Mutating a minibinder against a DUF5329 protein

The target is a bacterial DUF5329 domain-containing protein.

Target sequence: MRWRNILFMVLIVLSSASYAADNRDTMEKEIRHLFDHLQNSSCEFNRNGKWYTAEEAVAHIHHKYQYLLKKGLIDSTEQFIDRAASESSLSGKPYMVRCGASEPIKSSDWFHNELRRFRE

Starting binder sequence: QKKYSPIQIFEAKLQIEDKIQRILKRMKAEGEGSENAKENKEKLKALYSSLEALDKFPDNPKIVNAILAILAALP

Modelled complex:
């Protein structure tokens, strides 16, 4: 009885650790792709009424990402988008993206659209 | 008085750092002899003091509100 319970607990822990590692690897690959996509874009990002280059946006969003990651507040790529890349944490105003002559769209939509494309 | 969350303080620091970099870039482009040199130096002093204050007193809403007013006043 007691050794069987220990064995079951070990198996549960080992299975949970493998599943968590696979999910983390997938998330990190997706987030890396999103940063690369932004870095290689010709788009501009609006934060609180001011337009920034893609390079400036990468630096800003990456700093927020690292902070949130250290706090254990990012467990999925969707959470990265929503918490680091979608709006100002100070004002709550949405970030906007414009690419060339196109009308601006929400940064949240821009990132979720690319994530969907990457996963297909 | 409302205290600010850690993420709000972190975002304020990032915005201060962005403004510092834009002023440094402007000063490099304009040179030391420009008519804006003194004003840009005073803006930098206020922004660096704001970073230090956010680091030392993040739980003081009066200090943080004053810093947010500085951020709002600087383009």

All structures and binding changes here are computed predictions, not measurements.

1. Would I to P at binder position 7 be a gain or a loss for binding? Result: A predicted loss. Neither the starting design, which is the first baseline, nor the mutant docks reliably, so contacts offer no explanation. Proline may disturb the binder's first helix, where this residue sits.

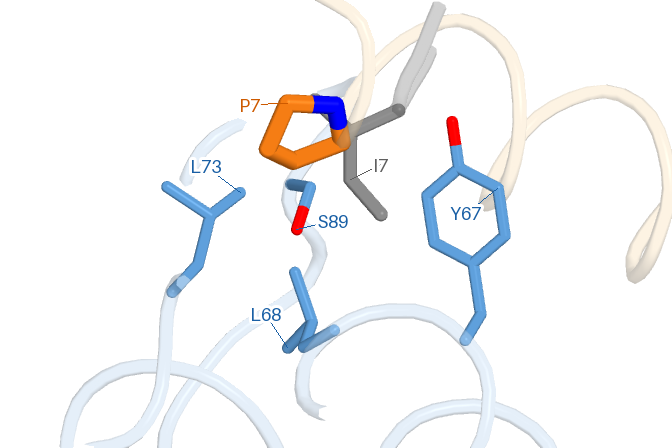
I to P at position 7, with the old side chain gray, the new one orange, and target Y67, L68, L73 and S89 blue. The close-ups each come from a single predicted structure, whose polar contacts are dashed; the discussion ignores those that don't recur across predictions.

2. Consider I to A at position 7. Does it raise, lower or preserve binding? Result: It lowers predicted binding. Alanine suits a helix but offers less hydrophobic surface than isoleucine. With the binder's placement still uncertain, no particular contact can be blamed.

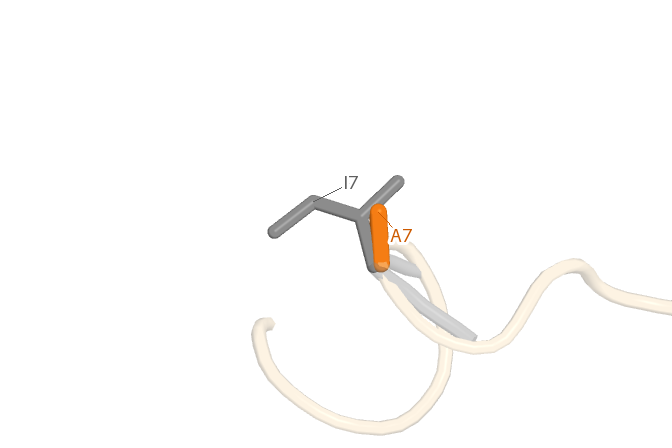
I to A at position 7, with the old binder overlaid on the new pose.

3. How is the favourability of binding affected by E to R at position 11? Result: It is predicted to go down. The mutation reverses a charge on the first helix, but neither version settles convincingly on the target, leaving the cause open.

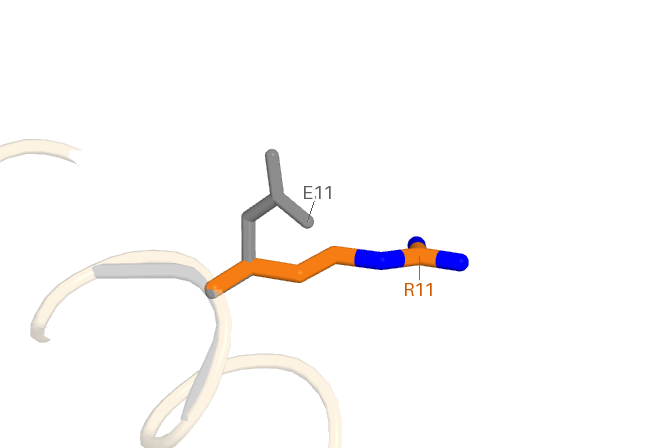
E to R at position 11, with the old binder overlaid on the new pose.

4. What is the effect of K to E at position 19? Result: Very favourable: predicted binding improves greatly, and this mutant becomes the baseline. The binder now has a defined placement, in which E19 on its first helix hydrogen-bonds to target Y52. Target K50 lies nearby, so replacing a positive charge with a negative one plausibly also removes repulsion.

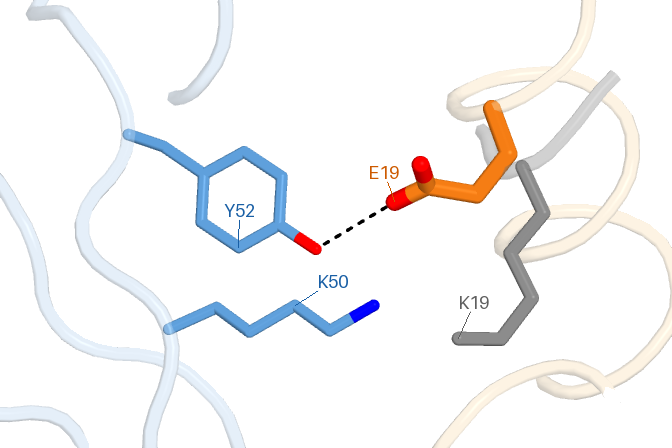
K to E at position 19, beside target K50 and Y52.

5. Would E to W at position 11 be a gain or a loss? Result: A large predicted loss. In the baseline, binder E11 forms a salt bridge with target K64, hydrogen-bonds to target S88 and S89, including the latter's backbone, and rests against target L90. Bulky, uncharged tryptophan probably cannot reproduce this network, and the mutant can no longer be placed reliably.

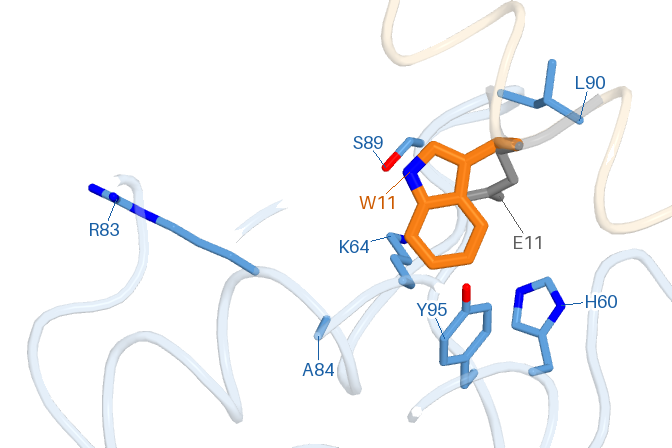
E to W at position 11, overlaid on the earlier pose near target H60, K64, S89, L90 and Y95.

6. Does L to E at position 14 raise, lower or preserve binding? Result: It sharply lowers predicted binding. Leucine on the first helix lies against target H60 and H63; glutamate hydrogen-bonds to both but stops packing against H60. Binder E11 trades a hydrogen bond to target S89 for one to Y95, and binder Q15 loses its bonds to target R47 and Y52. The new bonds probably fail to repay the cost of burying a charge.

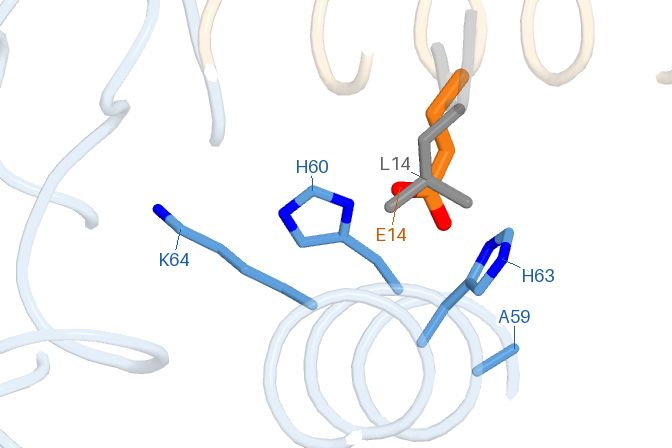
L to E at position 14, beside target A59, H60, H63 and K64.

7. How does R to V at position 22 affect the favourability of binding? Result: It goes down in the prediction. Arginine reaches from the first helix to lie against target Y52 and pair with target E56, whereas valine only grazes E56. The backbone of binder L74 also loses its hydrogen bond to target K50, although binder I7 gains contact with target L68 and S89. Valine may be too short to cover the tyrosine.

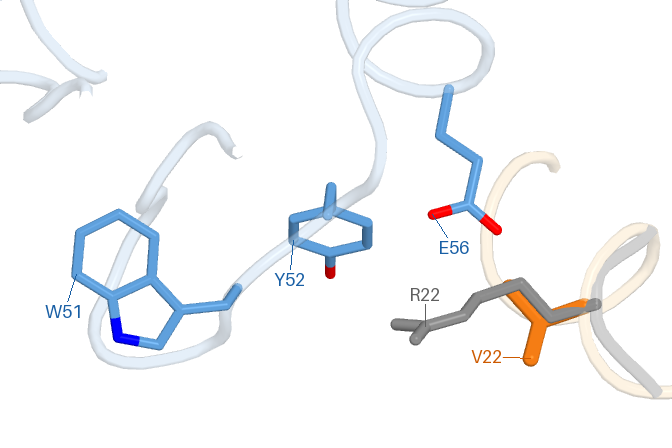
R to V at position 22, beside target W51, Y52 and E56.

8. What does I to F at position 7 do to binding? Result: The predicted effect is favourable, and F7 joins E19 in the baseline. Isoleucine contacts only target Y67, while phenylalanine also reaches target K64, L68 and S89, suggesting that the ring fills this patch better. Binder Q8 gains packing and a backbone-directed hydrogen bond at target S89, though binder Q15 gives up its bonds to target R47 and Y52.

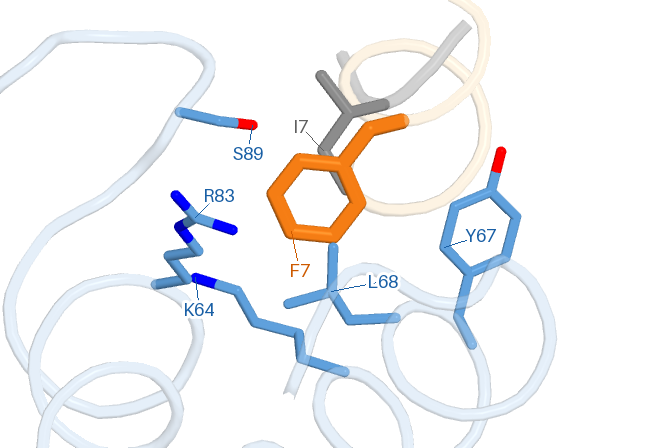
I to F at position 7, beside target K64, Y67, L68, R83 and S89.

9. Would F to V at position 7 be a gain or a loss? Result: A predicted loss. The ring's broad packing shrinks to faint contact with target Y67 and S89, and binder Q8 loses its hold on that serine. Target K64 now packs against binder L14 instead of E11. Side-chain bulk appears to matter here.

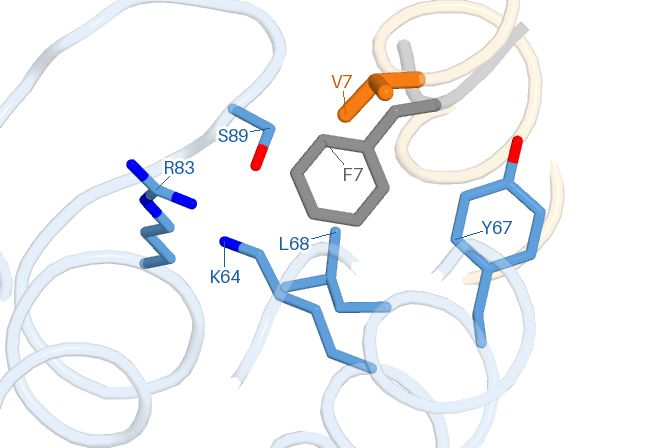
F to V at position 7, beside target K64, Y67, L68, R83 and S89.

10. Consider F to E at position 10. Does it raise, lower or preserve binding? Result: It lowers modelled binding. Phenylalanine on the first helix sits against target H63 and Y67. Glutamate still touches the tyrosine but exchanges packing on the histidine for a hydrogen bond. These rings seem to prefer a nonpolar partner.

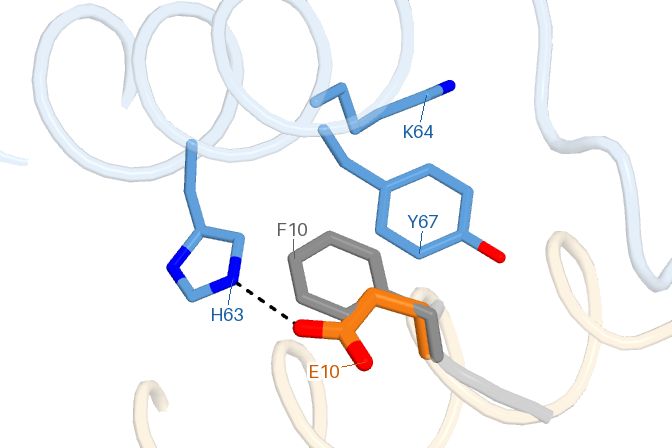
F to E at position 10, beside target H63, K64 and Y67.

11. How is the favourability of binding affected by R to Y at position 22? Result: It is expected to fall. Tyrosine gives up arginine's contact with target Y52 and merely brushes target K50. Hydrogen bonds from binder E19 to target Y52 and from the binder's L74 backbone to target K50 also vanish. The rigid ring probably fits this spot poorly.

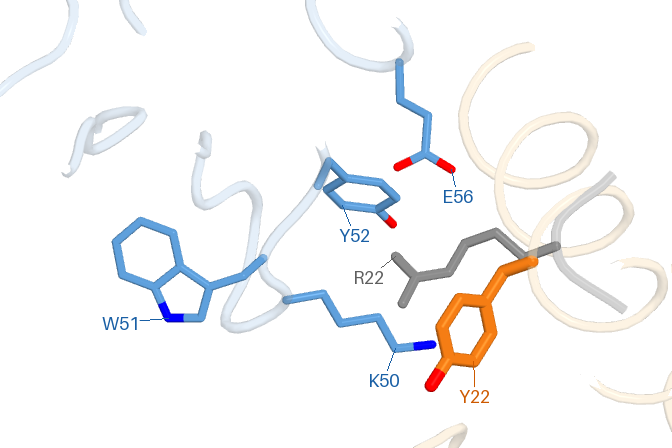
R to Y at position 22, beside target K50, W51, Y52 and E56.

12. What is the effect of Q to L at position 15? Result: Neutral: predicted binding is about the same, and the baseline keeps Q15. This first-helix glutamine only skims target N48 and L90, while leucine packs against target R47 and L90. The added contact brings no clear benefit.

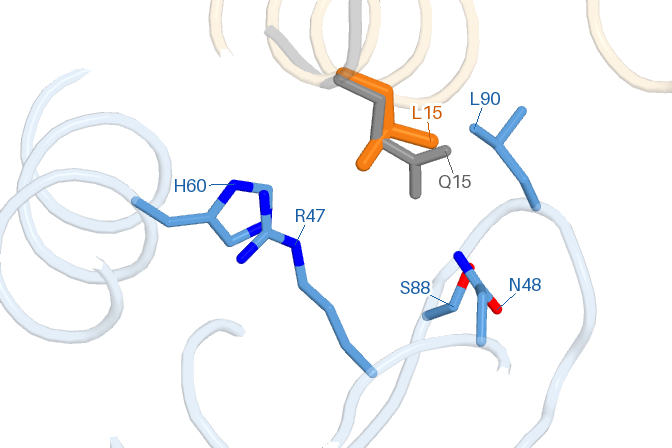
Q to L at position 15, beside target R47, N48, H60, S88 and L90.

13. Would E to I at position 19 be a gain or a loss? Result: A computed loss. In this baseline, glutamate makes a salt bridge with target K50 as well as its hydrogen bond to target Y52. Isoleucine makes neither and scarcely reaches the lysine, which suggests that the carboxylate itself is useful.

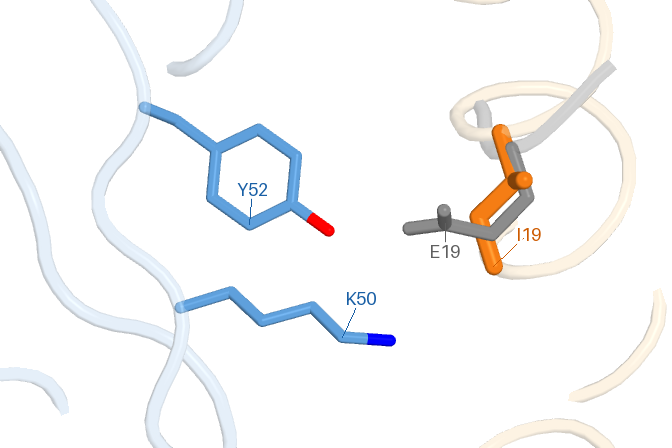
E to I at position 19, beside target K50 and Y52.

14. Does L to E at position 74 raise, lower or preserve binding? Result: It lowers predicted binding. This loop residue near the binder's end swaps a backbone hydrogen bond to target K50 for a salt bridge with the same lysine. The contacts alone do not explain the decline, though exposed salt bridges often contribute little.

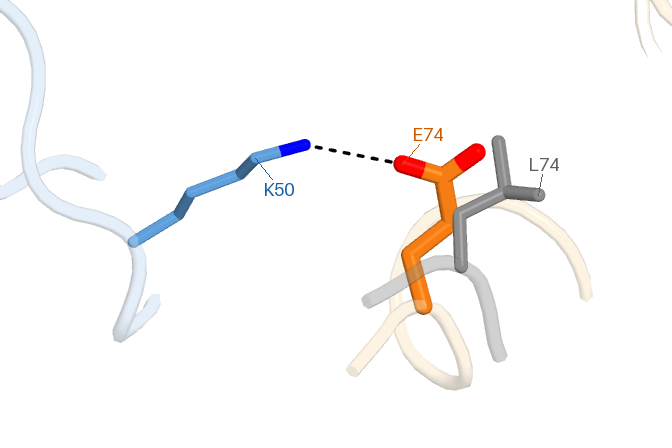
L to E at position 74, beside target K50.

15. How does R to I at position 22 affect the favourability of binding? Result: It is predicted to be essentially unaffected, so R22 stays. Isoleucine keeps the packing on target Y52 and adds E56, while binder Q15 regains hydrogen bonds to target R47 and Y52. The binder's L74 backbone bond to target K50 disappears, as it does with valine and tyrosine, so retained Y52 contact more likely explains why isoleucine is tolerated.

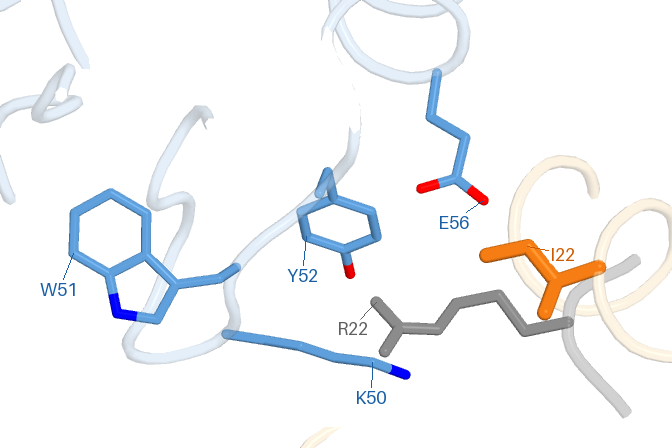
R to I at position 22, beside target K50, W51, Y52 and E56.

16. What does K to A at position 25 do to binding? Result: The modelled effect is neutral, and the mutation is not kept. Lysine, late in the first helix, makes only glancing contact with target E56, and alanine has no lasting contact at all. The position appears peripheral.

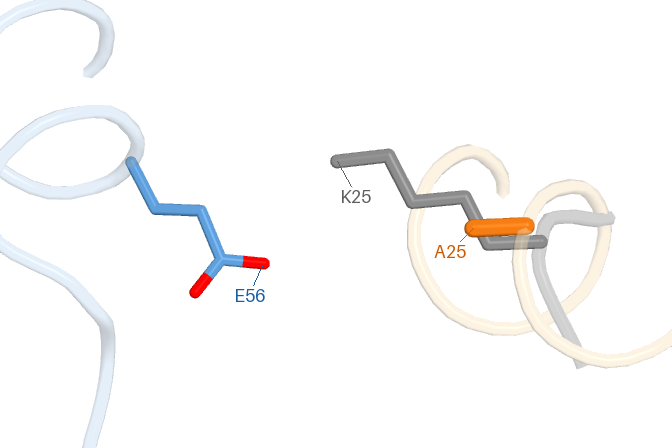
K to A at position 25, beside target E56.

17. Would A to E at position 12 be a gain or a loss? Result: A large predicted loss. Both side chains meet target L90 from the first helix, and binder E11 even gains a hydrogen bond to target Y95, so lost contacts are no explanation. A larger, charged group may be costly against a hydrophobic leucine and beside another glutamate.

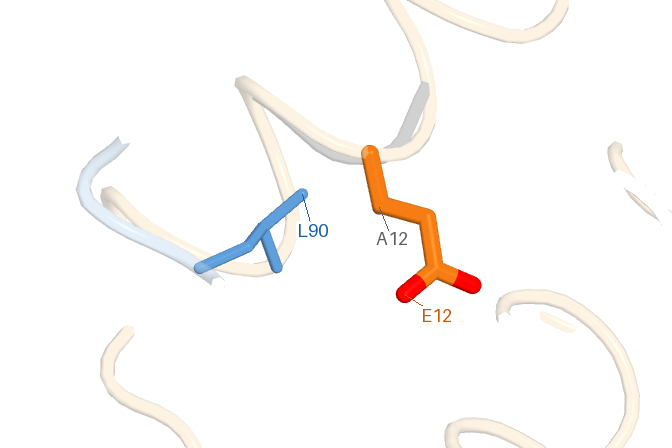
A to E at position 12, beside target L90.

18. Consider E to D at position 11. Does it raise, lower or preserve binding? Result: It greatly lowers predicted binding. Aspartate keeps the salt bridge to target K64, hydrogen bonds to target S89 and contact with target L90. It loses the bond to target S88 and the packing against the lysine and both serines, while binder L14 gains contact with that lysine. Charge without glutamate's reach is apparently insufficient.

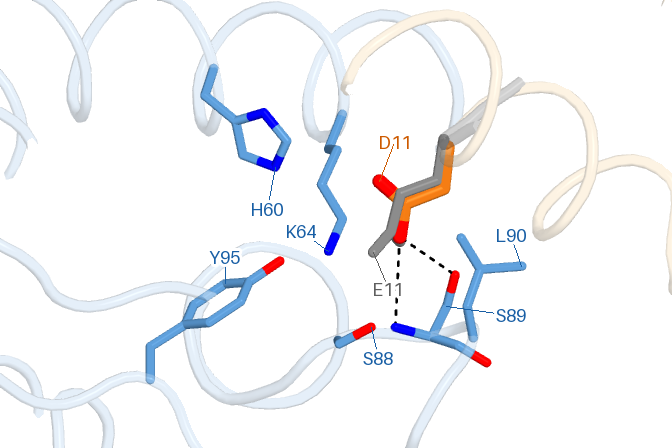
E to D at position 11, beside target H60, K64, S88, S89, L90 and Y95.

19. How is the favourability of binding affected by E to Q at position 11? Result: It is predicted to drop steeply. Glutamate's network with target K64, S88 and S89 gives way to an uncertain placement of the whole binder. Glutamine has similar length but no charge, so reach alone seems insufficient too.

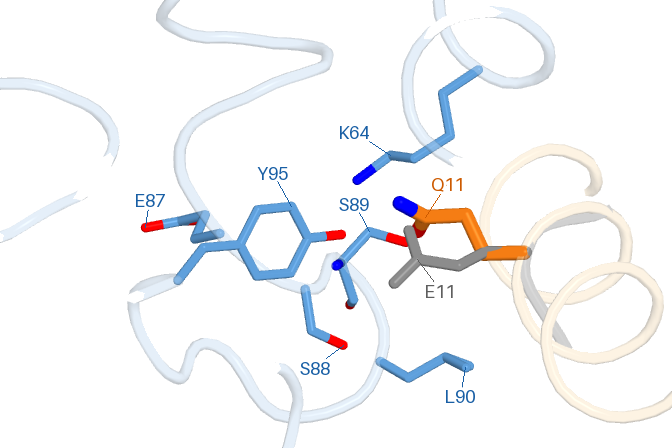
E to Q at position 11, overlaid on the earlier pose near target K64, S88, S89 and L90.

The best design carries K to E at position 19 and I to F at position 7. It has a confidently modelled interface and is predicted to bind far better than the start.

Final binder sequence: QKKYSPFQIFEAKLQIEDEIQRILKRMKAEGEGSENAKENKEKLKALYSSLEALDKFPDNPKIVNAILAILAALP

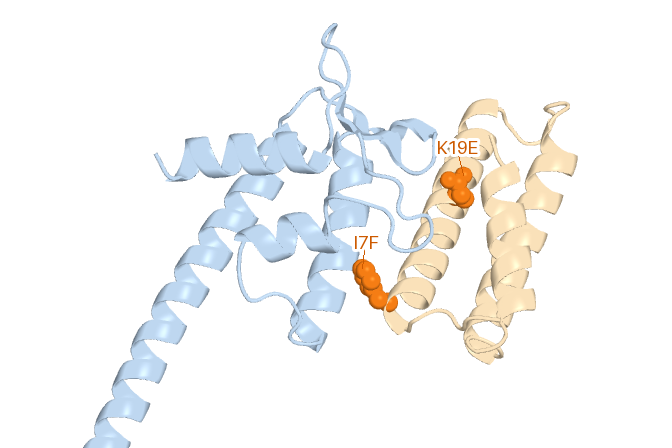
The final complex, with the target pale blue, the binder pale orange, and the side chains changed from the start as orange spheres.

What does this target want from a binder? The predictions favour a helix that combines well-placed acids with nonpolar packing. Glutamate at 11 supplies both charge and reach for target K64, S88 and S89, and glutamate at 19 pairs with target K50 and Y52. Phenylalanines at 7 and 10 and leucine at 14 cover the target helix bearing H60, H63, K64, Y67 and L68. Position 12 favours small alanine against target L90, and position 22 a side chain that lies on target Y52, such as arginine or isoleucine.

Other contacts are modelled but untested by mutation: binder D18 pairs with target R47 and hydrogen-bonds to target H60, binder Q8 bonds to the target's S89 backbone, and binder Y4, Q8 and L68 surround target L90. Positions 15 and 25 tolerate the mutations tried. The predictions argue against replacing either key glutamate, shrinking position 7, putting valine or tyrosine at 22, or adding glutamate at 10, 12, 14 or 74, even where it makes a new polar contact.